The target was a TonB-dependent receptor plug domain-containing protein from Flavobacteriaceae.

Target sequence: MKSDFLFKIIFFLCLSFSNFSFSQTEKEIFIIVKDDNNRPIEGAVILLDDIKQDKKTNYKGIFSIKTFSLPQKISAFSPYHGINIIKYNGKKFNRIIIKKKKDITPQLITKLKNKKFGIENAEQYRNIYHYLRGQVPGVQISRDNNIKIRGIGSVNGSTTPLFILNGVQIGKTTFENIIPTNVKHINILKGPETAIYGARGANGVIKITTY

Starting minibinder sequence: SVEDILAFLKKFVENKDQEAFRQAVKLLHKYPSDIMTVLERLSMKDMREFMDEYNEKHPDEDN

Predicted complex (target, then binder):
Amino acid sequence: MKSDFLFKIIFFLCLSFSNFSFSQTEKEIFIIVKDDNNRPIEGAVILLDDIKQDKKTNYKGIFSIKTFSLPQKISAFSPYHGINIIKYNGKKFNRIIIKKKKDITPQLITKLKNKKFGIENAEQYRNIYHYLRGQVPGVQISRDNNIKIRGIGSVNGSTTPLFILNGVQIGKTTFENIIPTNVKHINILKGPETAIYGARGANGVIKITTY
Amino acid sequence: SVEDILAFLKKFVENKDQEAFRQAVKLLHKYPSDIMTVLERLSMKDMREFMDEYNEKHPDEDN
């Protein structure tokens, strides 16, 4: 009686433990990269939470990965098309459309190739401050991440420039969250160029355009 | 099994056959390694239609 009861309890505990082991599940996600004419983009670089993946998109623009840790963010980069970023929303199939701008000139293409070179290096930058130090001359960044545009005068405590993201003023917190691989352009404005921003542009303007 | 999946998806795309769609998804869940080959065989238009319907009806089902 007692021995049989003890075996039944041990057997039940073993079954319960096995059930706990089934909770870990590997997920497969698919990412399809295409242009704005529904044509596939082959050879696109995929980043999951800013981590570059070894595989690129195939001839149909398809990338897949099996993972236990679902990303929050997916980026796709192509040297001829640019970059786009989507927020991962838990879907099995994810579509990223990279739009090629119609007014791209040869000079802009050369800048995009240089930016492509910088984008490949952008994976090495942990955050936007690290990127600014490495790629944008004329900006001084303290160890406390205080930003000063070179040639702006006073040491009166605040030299913080105005941050503009895609034409919209942002605060420092939003600026800090800009992903280096998503940066298309950084423009440093000082002097007369800041007039349209009024007094807020007195310490200069850092203007960021993303993909 | 890839050909069977494609045949069901063809019925779905052409006729909006929801039963055919369910059968295709059932086979893809049974043979998950076929998903890449099926996607590669679809036209870009049909791939979009399949992906959109799948995401609508089966969000996170593979989780």

All structures and binding effects were computed rather than measured.

## E40W and K45N

When E40W and K45N were modeled together, the complex was strongly destabilized. Binder E40, in helix 3, had hydrogen-bonded to target N58 and rested against Y59, while binder K45, in helix 4, only grazed target N38. The mutant could not be placed reliably, leaving the lost hydrogen bond as just one possible cause.

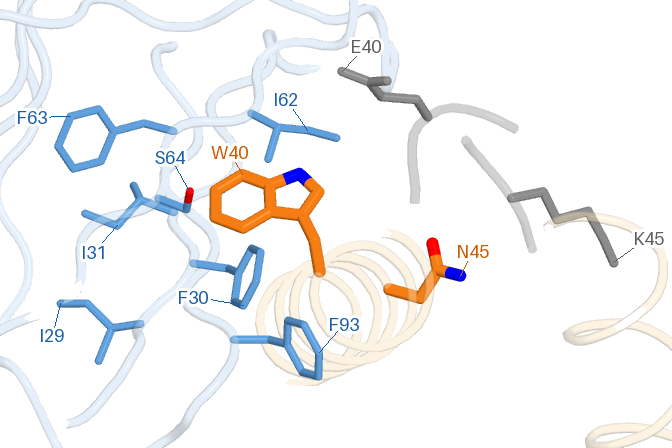
E40W and K45N overlaid on the earlier pose near target F30 and I62, with old side chains gray, new ones orange and target residues blue. Here and below, any dashes link polar atoms that lie close in one sampled model; some don't hold up in repeat predictions, and the text doesn't count them.

## D52Y

The D52Y mutant was predicted to lose affinity. Binder D52, in helix 4, had formed a salt bridge with target R95. No dependable pose emerged, but a neutral tyrosine cannot replace that charge pair, which probably explained the loss.

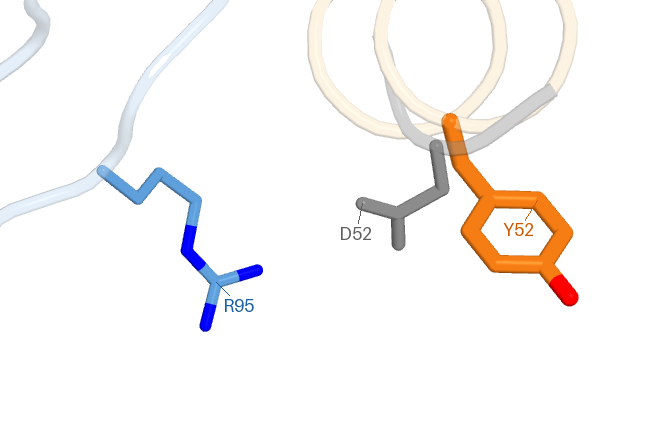
D52Y beside target R95.

## I35M and M47W

Binding was computed for I35M with M47W, which hurt it severely. Binder I35, in helix 3, had contacted target F30 and F93, and binder M47, in helix 4, had contacted target I32 and I62. Reshaping both side chains may have spoiled this hydrophobic fit, although the mutant's placement was uncertain.

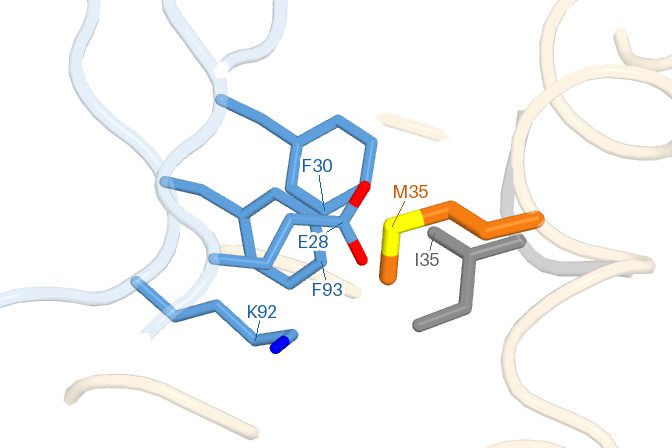
I35M overlaid on the earlier pose near target F30 and F93.

## L39W and R48D

With L39W and R48D, predicted association was favored over that of the starting design. In helix 3, binder W39 kept leucine's contact with target F30 and also reached I62 and F93. In helix 4, binder R48 had sat near the like charges of target K34 and R95, whereas D48 formed salt bridges with both. Turning repulsion into attraction offered a likely explanation, though neither mutation was isolated here. Both entered the working design.

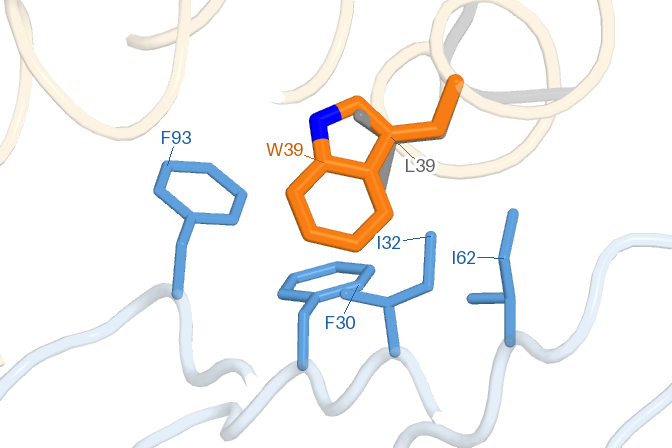
L39W among target F30, I32, I62 and F93.

## Y54D and N55E

Modeling Y54D with N55E greatly destabilized the complex and left its geometry unresolved. Late in helix 4, binder Y54 had leaned on target F93, and binder N55 on target K91. Acids might seem suited to the nearby target lysines, but the loss of aromatic packing may have outweighed any attraction.

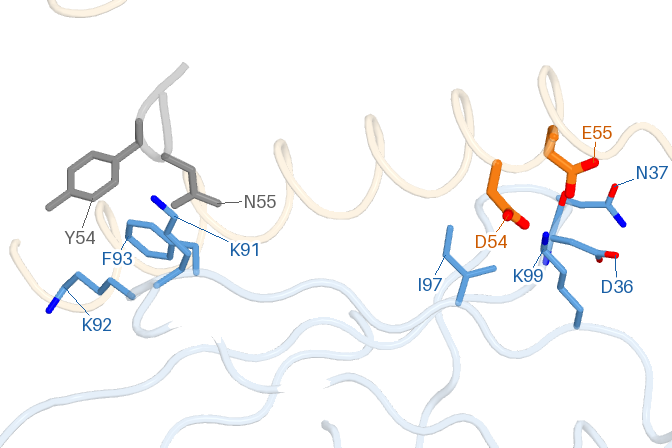
Y54D and N55E overlaid on the earlier pose near target K91, K92 and F93.

## D48E and D52E

The mutant combining D48E and D52E lost much of its predicted affinity. Binder D48 had paired with target K34 and R95, and binder D52 with target R95. Glutamate keeps the charge but adds a methylene, so length apparently mattered at one or both sites; no reliable structure was available to confirm this.

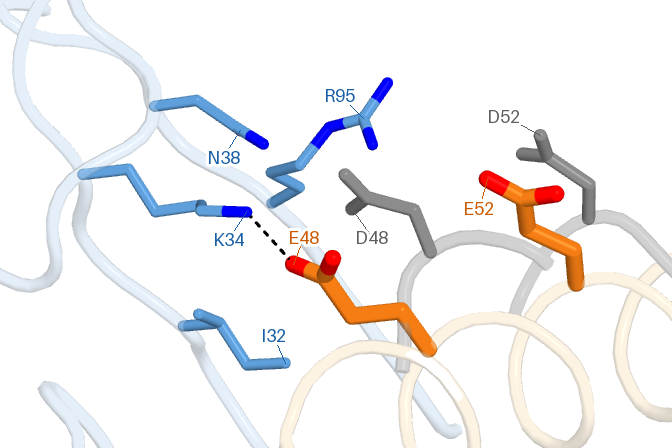
D48E and D52E near target K34 and R95.

## I35M

Binding was evaluated for I35M alone, which was predicted to weaken it. Binder M35 touched target F30 and F93 just as isoleucine had, so the contacts did not explain the loss. The more rigid, branched isoleucine may have fitted these rings better.

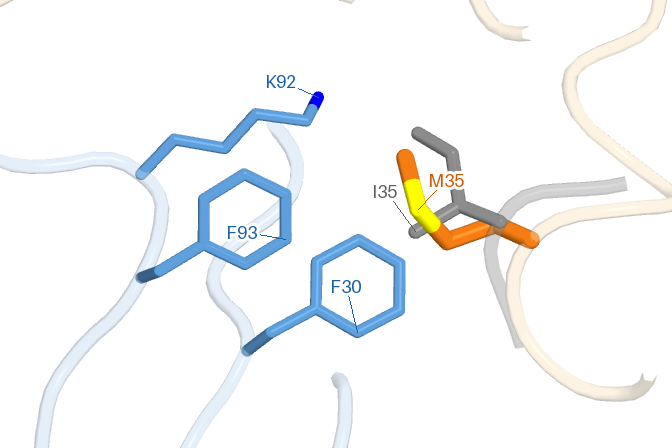
I35M beside target F30, K92 and F93.

## I35L and Y54L

For the binder carrying I35L and Y54L, computed association was strongly disfavored relative to the working design, with no trustworthy pose. Binder I35 and Y54 had both contacted target F93, and I35 also met target F30. Since leucine is nonpolar, hydrophobicity alone seemed insufficient at one or both positions.

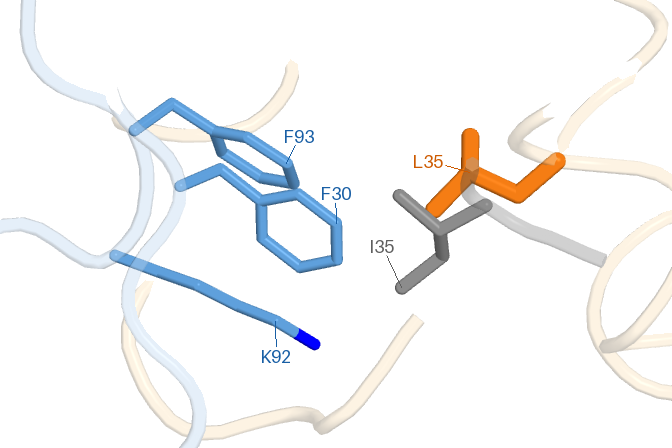
I35L beside target F30, K92 and F93.

## M44R and M51Y

When M44R and M51Y were modeled, the complex was sharply destabilized. In helix 4, binder M44 had lain against target I32, K34 and P40, and binder M51 against target I32, F93, N94 and R95. The new contacts were uncertain, but arginine may have repelled target K34, or tyrosine may have buried its hydroxyl unfavorably.

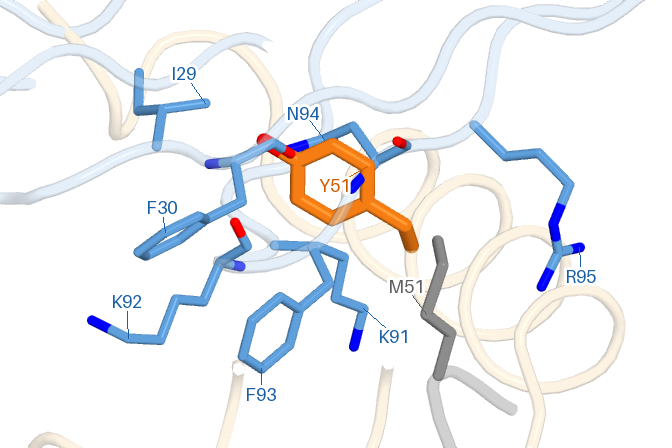
M51Y overlaid on the earlier pose near target F93, N94 and R95.

## H58V and N63Q

The mutant with H58V and N63Q gained substantially in predicted affinity. Both sites lay in the binder's C-terminal loop. H58 had only brushed target K91, and V58 made no lasting contact. Binder N63 had hydrogen-bonded to target K27, Y88 and K91; Q63 instead lay along target K91 and K92 and bonded to the K92 backbone. The longer amide may have suited this loop better, although the contacts did not clearly account for so large a gain. Both mutations were carried forward.

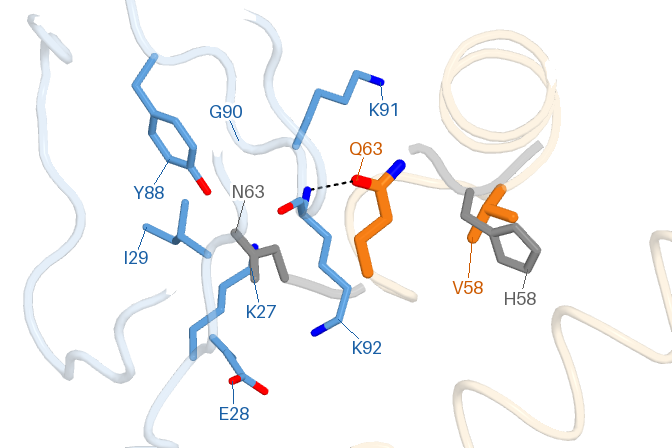
N63Q and H58V near target K27, Y88, K91 and K92.

## M44I and N55D

Binding was modeled for M44I with N55D, which impaired it. Binder I44 touched target N38 in place of methionine's contacts with target I32, K34 and P40. Binder D55 kept a backbone hydrogen bond to target K91 and added a salt bridge to R95, while binder E40 lost its bond to target N58. The new charge pair apparently did not offset the losses.

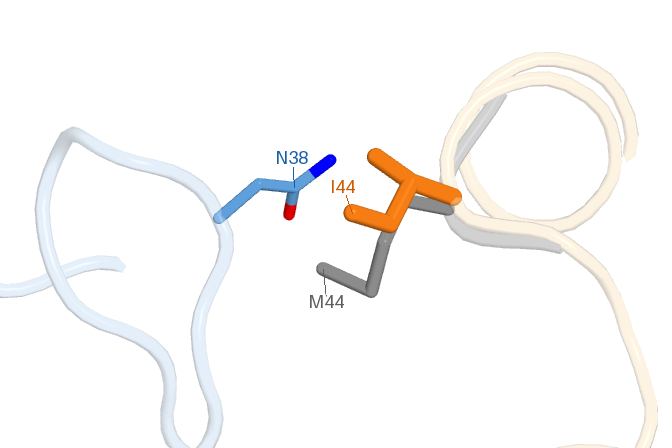
M44I beside target N38, with the old binder overlaid on the new pose.

## M44I and Q63N

With M44I and Q63N, predicted association was far less favorable than for the working design. Binder I44 again met only target N38, and binder residue 63 left target K91 and K92 for L70. The pose shifted, breaking hydrogen bonds to target N58 and K60. This was consistent with roles for both M44 and Q63 in holding the binder in place, without separating them.

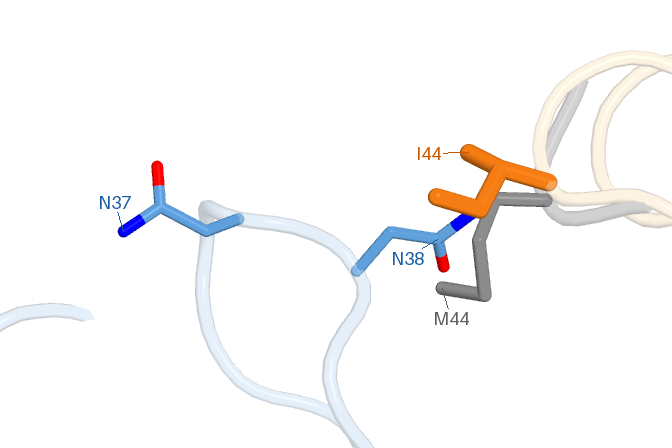
M44I near target N37 and N38, with the old binder overlaid on the new pose.

## K45D and Y54W

When K45D and Y54W were modeled, the stability of the complex was essentially unaffected. Binder D45 turned a glancing contact with target N38 into a hydrogen bond, and binder W54 preserved tyrosine's packing with target K92 and F93. Lost backbone hydrogen bonds to target K60 and K91 may have canceled any benefit. Neither mutation was kept.

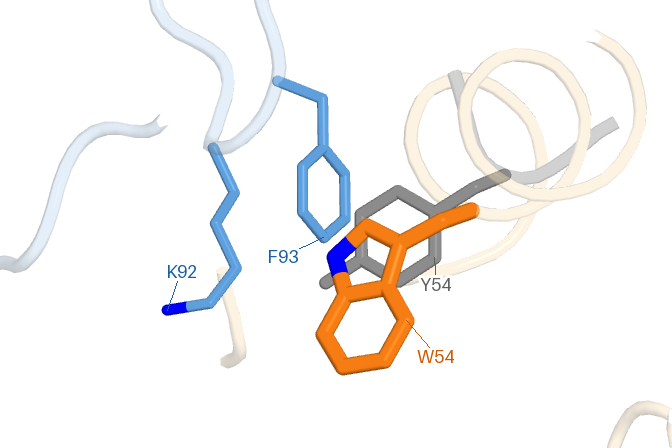
Y54W beside target K92 and F93.

## Y54V and N55M

The mutant bearing Y54V and N55M suffered a large predicted loss of affinity and had no well-defined pose. Binder Y54 had rested on target K92 and F93, and binder N55 had contacted target K91. As with aspartate and leucine, removing the ring at position 54 coincided with a severe loss, though always alongside a second mutation.

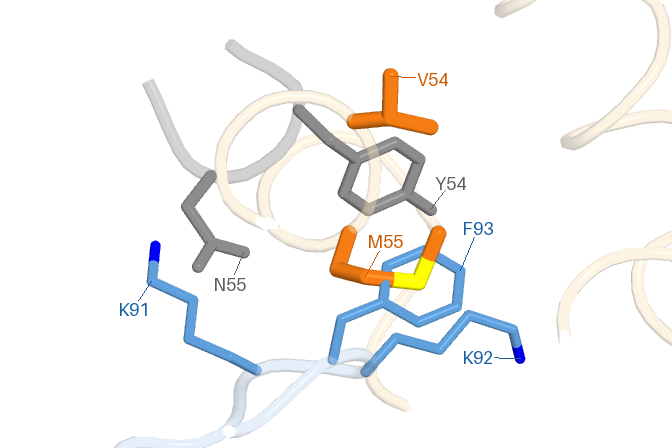
N55M and Y54V overlaid on the earlier pose near target K91, K92 and F93.

## W39L

Binding was computed for the reversion W39L, which helped it. Binder W39 had by then contacted target I32, I62 and F93, whereas leucine settled against F30 and F93. The smaller side chain probably fitted this patch better, suggesting that R48D had driven the earlier joint gain. L39 returned to the working design.

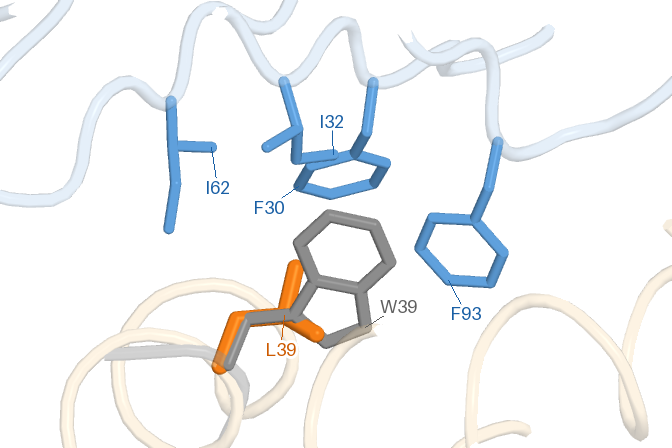
W39L among target F30, I32, I62 and F93.

## M47E and Q63W

For the binder carrying M47E and Q63W, modeled association was heavily disfavored, and no clear binding mode emerged. Binder M47 had covered target I32 and I62, where a carboxylate would be costly to bury. Tryptophan also removed the amide through which binder Q63 had bonded to the target K92 backbone. Either could have been responsible.

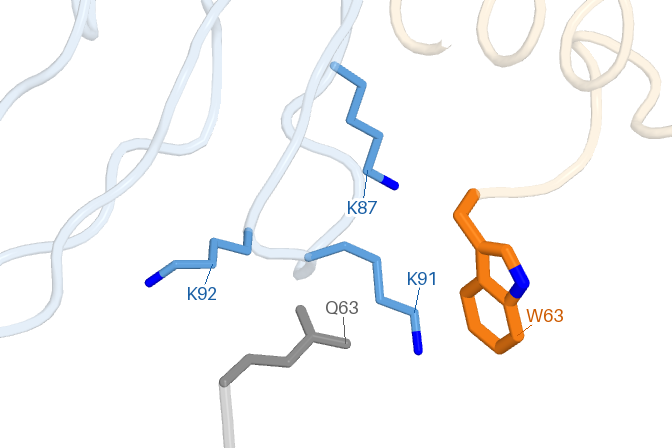
Q63W overlaid on the earlier pose near target K87, K91 and K92.

## M51F

Modeling M51F left the complex about as stable as before. Like methionine, binder F51 contacted target I32, F93 and R95, suggesting that the site had room for a nonpolar ring but gained little from it. The mutation was not adopted.

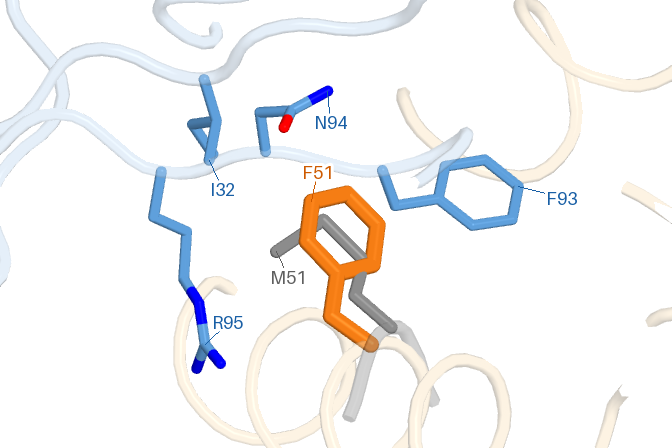
M51F among target I32, F93, N94 and R95.

## Final design and target preferences

The best design carried R48D, H58V and N63Q and was predicted to bind far better than the starting design.

Final sequence: SVEDILAFLKKFVENKDQEAFRQAVKLLHKYPSDIMTVLERLSMKDMDEFMDEYNEKVPDEDQ

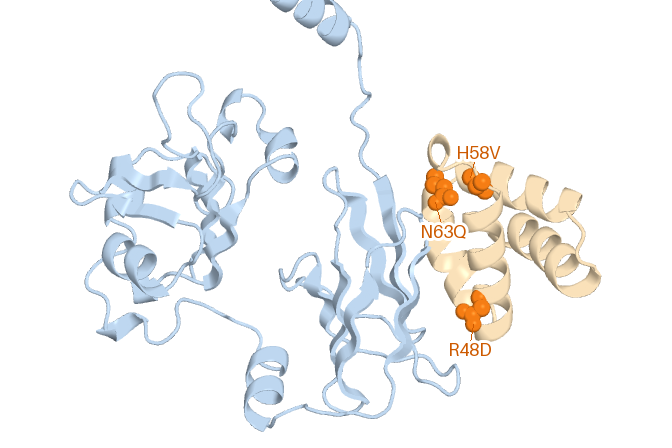
The final complex, with the target pale blue, the binder pale orange and side chains that differ from the start as orange spheres.

The predictions favored a closely fitted hydrophobic face on binder helices 3 and 4, covering target strand residues F30, I32, I62 and F93. On the binder, isoleucine outperformed methionine at 35, leucine outperformed tryptophan at 39, and methionine or phenylalanine served at 51. Paired mutations also supported methionine at 44 and 47 and an aromatic ring at 54. Binder M36 and F50 completed this face but were not varied.

Around that core, the predictions favored aspartates at binder positions 48 and 52, facing target K34 and R95, and probably glutamine at 63, against target K91 and K92. Binder E40 and the L42 backbone supplied hydrogen bonds to target N58 and K60. The models argued against a positive charge at binder position 48, removing the acid at 52, or lengthening both acids. Less directly, they also argued against placing charges at 44 or 47 and removing the ring at 54.